# Mutating a minibinder against an ArsR family regulator

The binder covered a mostly helical surface of its target, an ArsR family transcriptional regulator from the FCB group of bacteria. Nonpolar side chains lay there among histidines, lysines and small polar residues.

Target sequence: MNNSIIEEYKLHANLMKALSHTTRLFIVNELAITPRCVNDLTKMVDVDISTMSKHLSILKNADIVCGKKQGNKIYYELKMKCVLDFFNCANKIIKTK

Starting binder, 63 residues: QSKKERFREKAAEASRELGGNPTIRIIEELIINDDDFDDDDDDDDDVEILVQLFKTFAHLLNQ

Predicted structure:
Amino acid sequence: MNNSIIEEYKLHANLMKALSHTTRLFIVNELAITPRCVNDLTKMVDVDISTMSKHLSILKNADIVCGKKQGNKIYYELKMKCVLDFFNCANKIIKTK
Amino acid sequence: QSKKERFREKAAEASRELGGNPTIRIIEELIINDDDFDDDDDDDDDVEILVQLFKTFAHLLNQ
Repeated sequence: MNNSIIEEYKLHANLMKALSHTTRLFIVNELAITPRCVNDLTKMVDVDISTMSKHLSILKNADIVCGKKQGNKIYYELKMKCVLDFFNCANKIIKTK
Repeated sequence: QSKKERFREKAAEASRELGGNPTIRIIEELIINDDDFDDDDDDDDDVEILVQLFKTFAHLLNQ
């Protein structure tokens, strides 16, 4: 296994870990519908702002979401839209029993 | 039982079902050996979600 393949697998491992939380999966699916700010998301999930900001930072650092300033707020939107196809693939595997 | 042990057990089971692909085992070890893995250990659901994502990825590698 050469080093460039190992680095690619590290990126894949990090992506899977970033997605392995029920709150972060909810965030991804909501941001697939429309951009949302931290306050909107905290109301939907019933967590404090600091906890939600940590989840968004994890997703941002994995390049799954991005933040854009609109007025005095930061709105997050889905950057890696193909993650939804990955979820569809996962659903197919679960159902092929 | 630690998060690493729970993931390793369930990931090893999945790897056996897929024929023991060496590439899958490498990715399993990369997931476990990340310094941040145990920092997010407050929820059993996180391990189960990670196992499912790992199974999906392993299935795609076998195609």

All structures and binding outcomes here came from computation, with nothing measured experimentally.

Binder helix 2 lay against target Tyr9, Lys10, Ala13 and Lys17. Helix 3 covered the target's surface around Met16 and Ser20 and reached Phe86 and Ile93. Each trial mutated the parent, meaning the best binder so far.

## Trial 1

The mutation p.Phe57Tyr changed a helix 3 residue that rested against target His12 and Met16. It gave a predicted gain and was kept. Tyr57 preserved those contacts, reached target Phe86 and hydrogen-bonded to His12. The hydroxyl probably supplied a polar partner for the histidine without sacrificing aromatic packing.

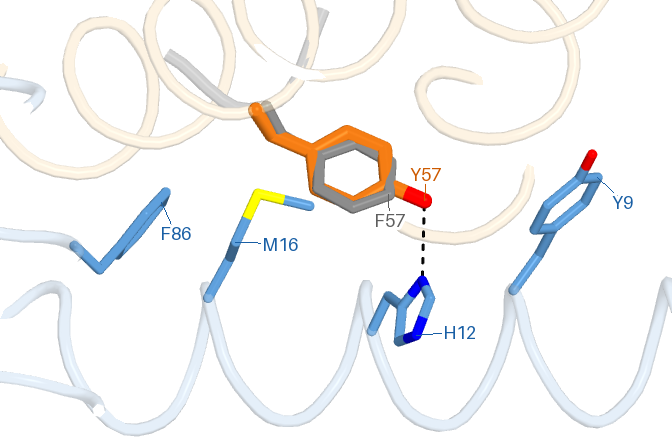
The p.Phe57Tyr site, with the old side chain gray, the new one orange, and target Tyr9, His12, Met16 and Phe86 blue. Each close-up shows one of several predicted models, with close polar atoms joined by dashes; the text goes by what most predictions agree on, which may be fewer bonds.

## Trial 2

In helix 2, p.Thr23Ile and p.Ile27Val altered residues touching target Tyr9. The pair came out ahead in the prediction and was carried forward. Both replacements still met Tyr9. A more nonpolar position 23 may have suited the ring, though neither mutation was tested alone.

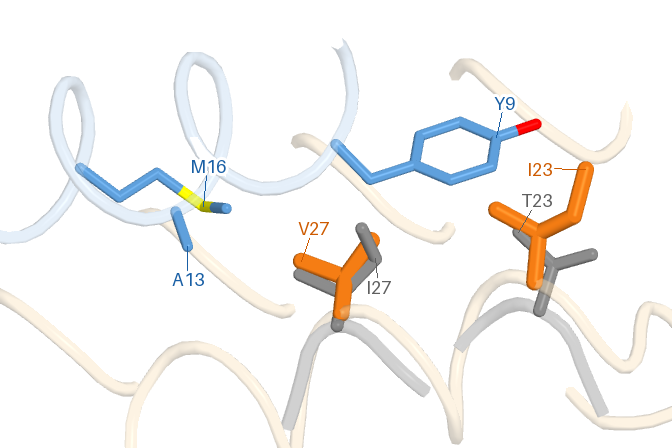
The p.Thr23Ile and p.Ile27Val sites with target Tyr9, Ala13 and Met16.

## Trial 3

The loop mutation p.Asp42Gln replaced a residue with no lasting target contact. It was predicted to be harmless but no improvement, so the parent stayed. Gln42 hydrogen-bonded to target Ser20, including its backbone. Binder Ile49 and Tyr57 lost touch with target His21 and Phe86, respectively, perhaps cancelling any benefit.

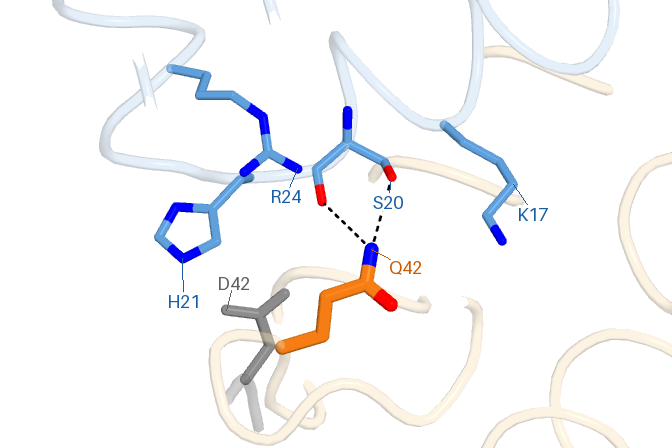
The p.Asp42Gln site with target Lys17, Ser20, His21 and Arg24.

## Trial 4

This trial combined p.Ser15Ile, away from the interface in helix 1, with p.Gln52Arg, where helix 3 touched target Ile94. The combination was expected to help and became the parent. Arg52 still lay against Ile94, Ile15 stayed out of contact, and binder Ile31 gained a backbone hydrogen bond with target Lys17. Other packing was lost, so the contacts offered no clear explanation.

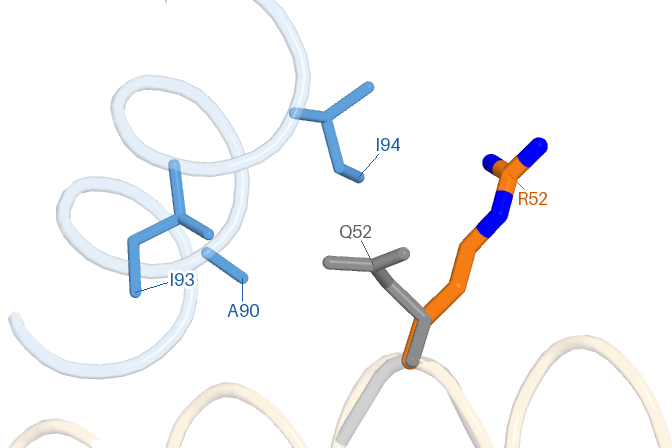
The p.Gln52Arg site with target Ala90, Ile93 and Ile94.

## Trial 5

The binder loop received p.Phe37Tyr and p.Asp42Ile. Phe37 had leaned on target Lys17, while Asp42 had no regular partner. The result was a large predicted loss. Tyr37 hydrogen-bonded to target Arg24 and the Lys17 backbone, but binder Ile31 lost its bond to Lys17, and binder Asp46 and Leu50 lost some packing. The new bonds may have come at the expense of the surrounding fit.

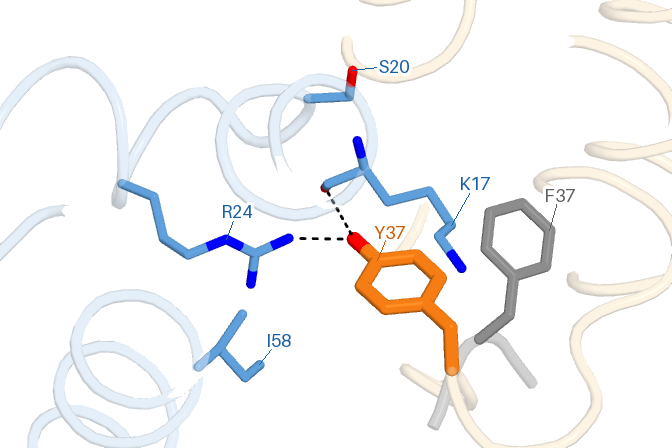
The p.Phe37Tyr site with target Lys17, Ser20 and Arg24, the old binder overlaid on the new pose.

## Trial 6

The mutations p.Ile31Leu and p.Asp46Thr changed a helix 2 contact with target Ala13 and Lys17 and a helix 3 contact with target Ser20 and His21. The variant came out behind in the prediction. Leu31 kept its packing but lacked the backbone bond to Lys17, and Thr46 no longer reached His21. Either change could have loosened this region.

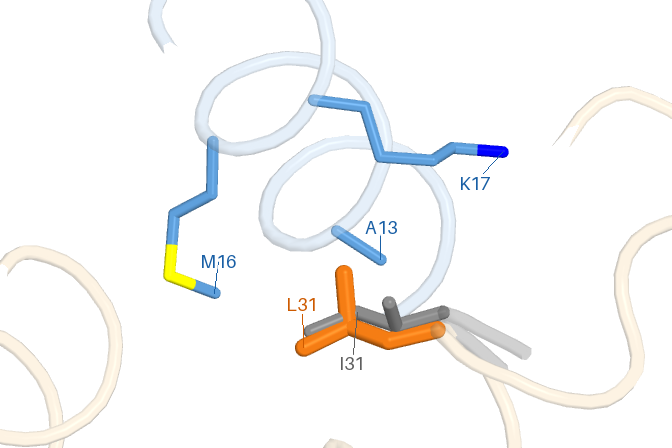
The p.Ile31Leu site with target Ala13, Met16 and Lys17.

## Trial 7

In helix 3, p.Asp46His replaced the aspartate beside target Ser20 and His21, while p.Tyr57Phe removed the hydroxyl bonded to target His12. Together they were predicted to be very harmful. Phe57 retained packing without the hydrogen bond, and His46 touched only Ser20. Undoing trial 1 probably explained part of the loss, and His46 may have added to it.

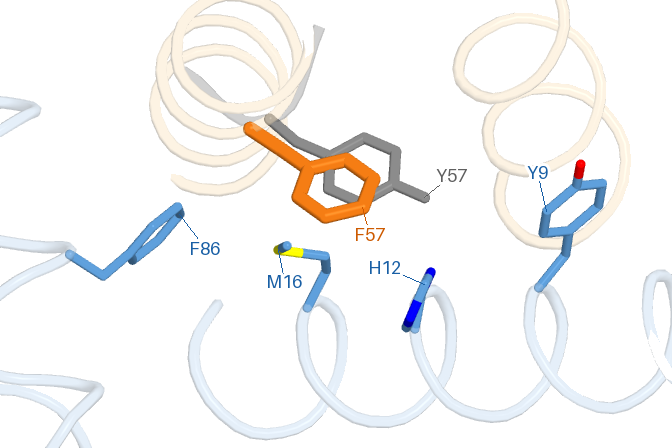
The p.Tyr57Phe site with target His12, Met16 and Phe86.

## Trial 8

The mutations p.Phe54Ile and p.Tyr57Leu replaced helix 3 rings that touched target Met16, with Tyr57 also bonding to target His12. A large predicted loss followed. The binder could not be placed reliably, leaving its new contacts unknown. The smaller aliphatic side chains may have left gaps, and leucine could not supply the tyrosine's hydrogen bond.

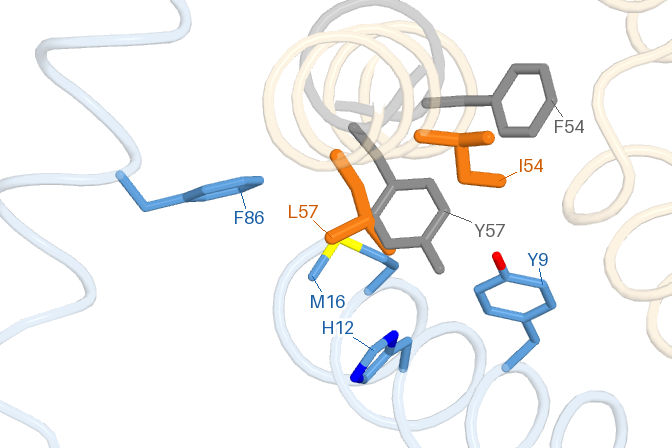
The p.Phe54Ile and p.Tyr57Leu sites with target His12, Met16 and Phe86.

## Trial 9

Next came p.Ala14Ile in helix 1 and p.Asp45Glu in helix 3, where neither old residue consistently met the target. They were predicted to be helpful and were kept. Glu45 now reached target Thr22, and binder Asp34 regained packing against target Lys17. Glutamate's extra length plausibly mattered, although Ile14, still off the interface, could have acted indirectly.

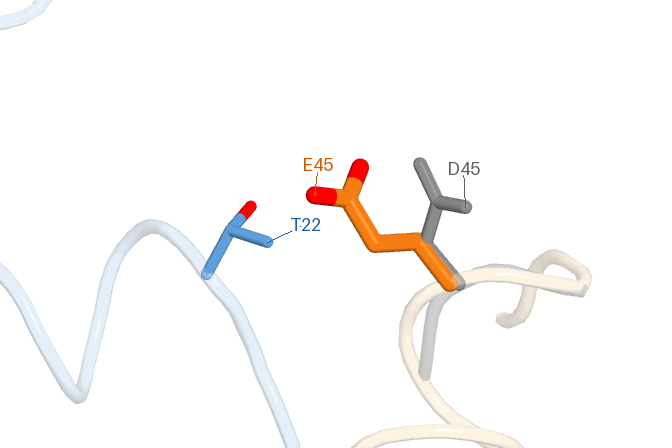
The p.Asp45Glu site with target Thr22.

## Trial 10

This trial paired p.Leu30Phe with p.Phe54Lys. Leu30 in helix 2 had sat against target Tyr9 and Lys10, while Phe54 in helix 3 only grazed target Met16. The variant came out far behind in the prediction. No trustworthy arrangement of the complex emerged. Crowding at position 30 or a charge in nonpolar surroundings at 54 might have been responsible.

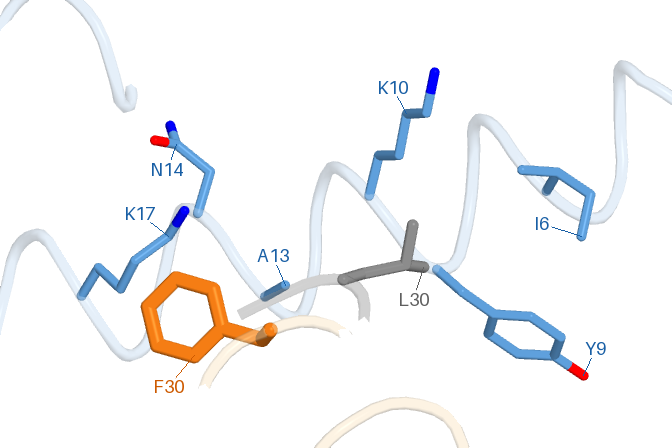
The p.Leu30Phe site with target Tyr9, Lys10 and Ala13, the variant overlaid on the earlier design's pose.

## Trial 11

Helix 3 received p.Leu50Trp and p.Leu60Trp. Leu50 had contacted target Met16, Lys17 and Ser20, and Leu60 had contacted target Phe86 and Cys89. The pair was expected to hurt badly. Trp60 kept its partners, but Trp50 lost Met16, and helix 2 lost packing against target Ala13 and Lys17. The bulky rings may have kept the helices from settling closely.

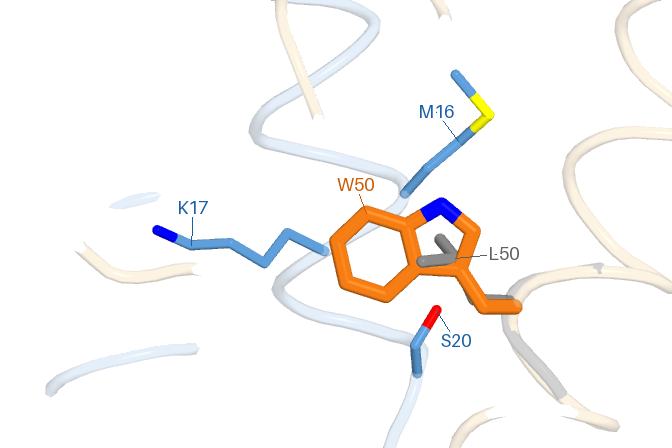
The p.Leu50Trp site with target Met16, Lys17 and Ser20.

## Trial 12

The mutations p.Phe37Tyr and p.Arg52Leu altered the loop's contact with target Lys17 and helix 3's contact with target Ile94. The prediction came out about level, and the parent stayed. Tyr37 still met Lys17, while Leu52 added target Ala90. Tyrosine was tolerated here, suggesting that trial 5's loss involved Ile42 or that variant's different background.

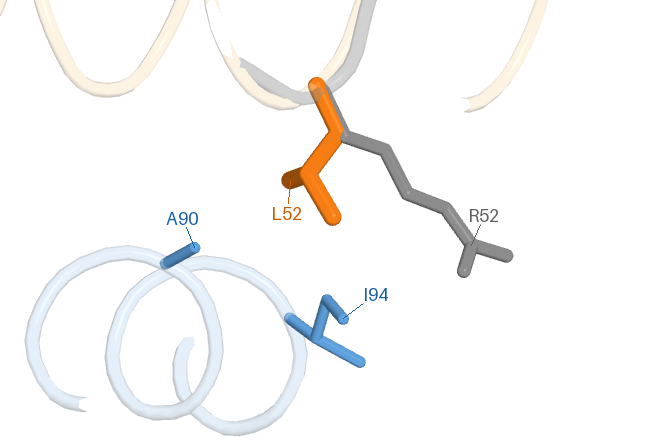
The p.Arg52Leu site with target Ala90 and Ile94.

## Trial 13

Here p.Arg52Leu, beside target Ile94, accompanied p.Ala12Thr, off the interface in helix 1. The pair was predicted to be neutral and was not kept. Leu52 again added target Ala90, while Thr12 found no partner. That extra nonpolar contact was apparently insufficient for a gain.

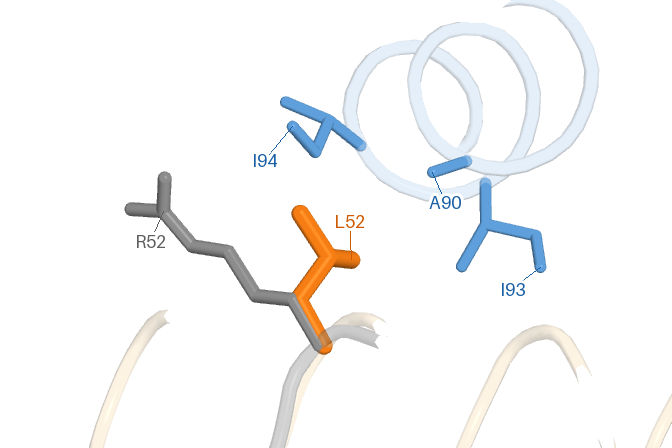
The p.Arg52Leu site with target Ala90, Ile93 and Ile94.

## Trial 14

This trial joined p.Phe37Trp, at the loop's contact with target Lys17, to p.Arg52Leu, beside target Ile94. It produced a predicted gain and became the parent. Trp37 lay against Lys17, and Leu52 against target Ala90 and Ile94. Binder Asp36 gained a backbone hydrogen bond with Lys17, while binder Ile26 and Ile31 reached target Met1 and Met16, respectively. Given trials 12 and 13, the broader ring along the lysine was the likelier cause, though it may have needed Leu52.

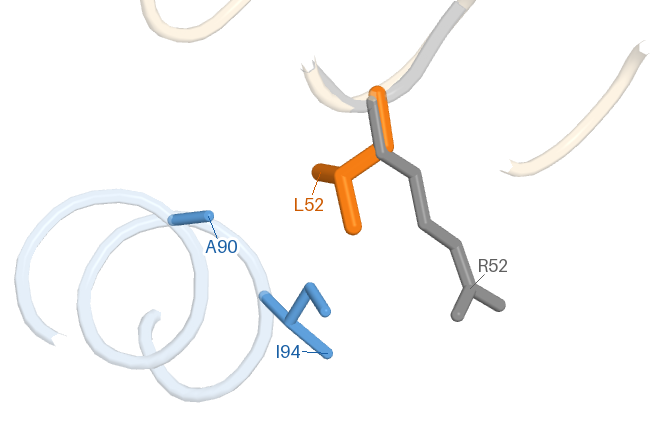
The p.Arg52Leu site alongside target Ala90 and Ile94.

## Trial 15

The mutations p.Ile24Leu in helix 2 and p.Lys55Arg in helix 3 changed residues without persistent target contacts. The prediction was essentially unchanged, and neither was kept. Leu24 remained off the interface, while Arg55 reached target Ile93 and Lys97. Repulsion between the arginine and lysine may have offset the added packing.

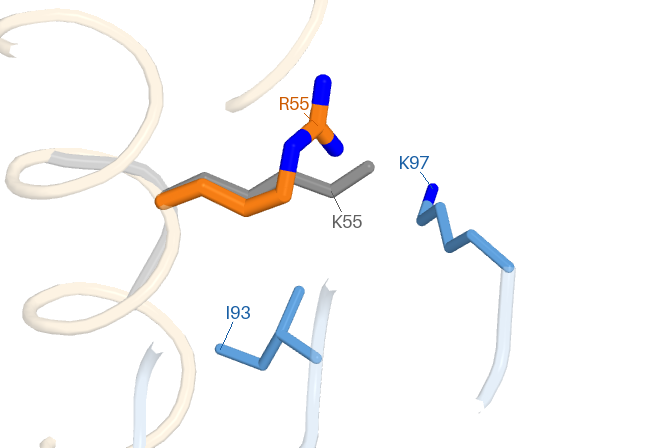
The p.Lys55Arg site with target Ile93 and Lys97.

## Trial 16

In helix 3, p.Leu52Lys replaced the leucine against target Ala90 and Ile94. It was predicted to be harmless, without displacing the parent. Lys52 preserved that packing and hydrogen-bonded to target Asn91. Its carbon chain probably stood in for leucine, while an exposed hydrogen bond may have offered little over bonding to water.

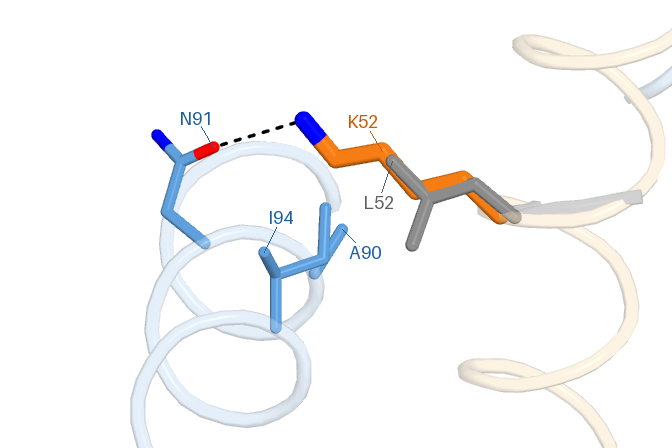
The p.Leu52Lys site with target Ala90, Asn91 and Ile94.

## Trial 17

The mutation p.Arg25Ile, off the interface in helix 2, accompanied p.Trp37Tyr, where the loop met target Lys17. The variant came out behind in the prediction. Tyr37 still touched Lys17, but binder Asp36 lost its backbone bond there, and binder Ile31 lost target Met16. This fitted a role for tryptophan in positioning the loop, although an indirect effect of Ile25 remained possible.

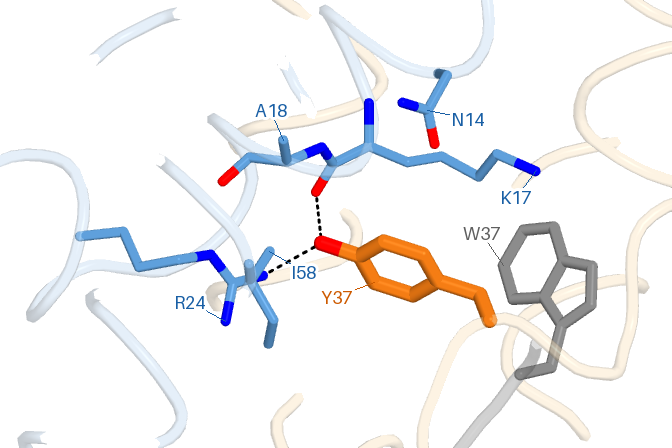
The p.Trp37Tyr site with target Asn14, Lys17 and Arg24, the old binder overlaid on the new pose.

## The resulting design

The best design came from trial 14 and stood far ahead of the start in the prediction, with a confidently modelled interface. It carried p.Ala14Ile, p.Ser15Ile, p.Thr23Ile, p.Ile27Val, p.Phe37Trp, p.Asp45Glu, p.Gln52Leu and p.Phe57Tyr.

Final sequence: QSKKERFREKAAEIIRELGGNPIIRIVEELIINDDDWDDDDDDDEDVEILVLLFKTYAHLLNQ

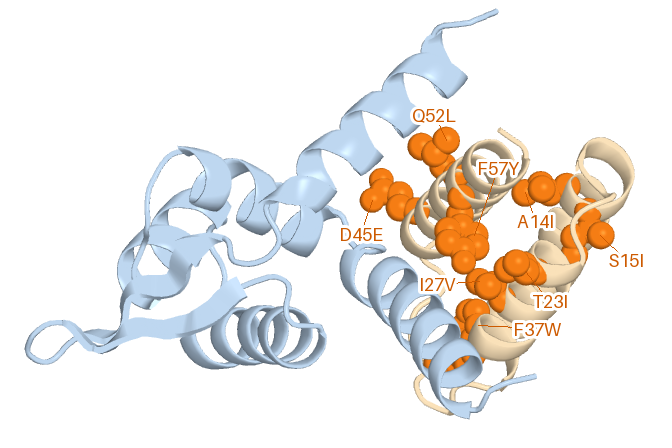
The final complex, with the target pale blue, the binder pale orange and side chains that differ from the start as orange spheres.

## What this target wants from a binder

The predictions favored aliphatic side chains at binder positions 23, 27, 30 and 31, covering the target helix from Tyr9 to Lys17. Binder Ile49, Leu50 and Leu53 covered the target between Met16 and Leu25, while binder Thr56, His59 and Leu60 met the patch around target Phe86 and Ile93.

The clearest preference was for tyrosine at binder position 57, bonding to target His12. Paired mutations also supported binder Trp37 against target Lys17, binder Glu45 against target Thr22, and retaining binder Asp46 beside target His21. Binder Asp34 supplied a salt bridge to Lys17, and position 52 accepted leucine, arginine or lysine.

The predictions disfavored variants with larger rings in place of the interface leucines, or with both rings removed at positions 54 and 57. Added hydrogen bonds alone did not ensure a predicted gain, particularly when neighboring packing was lost.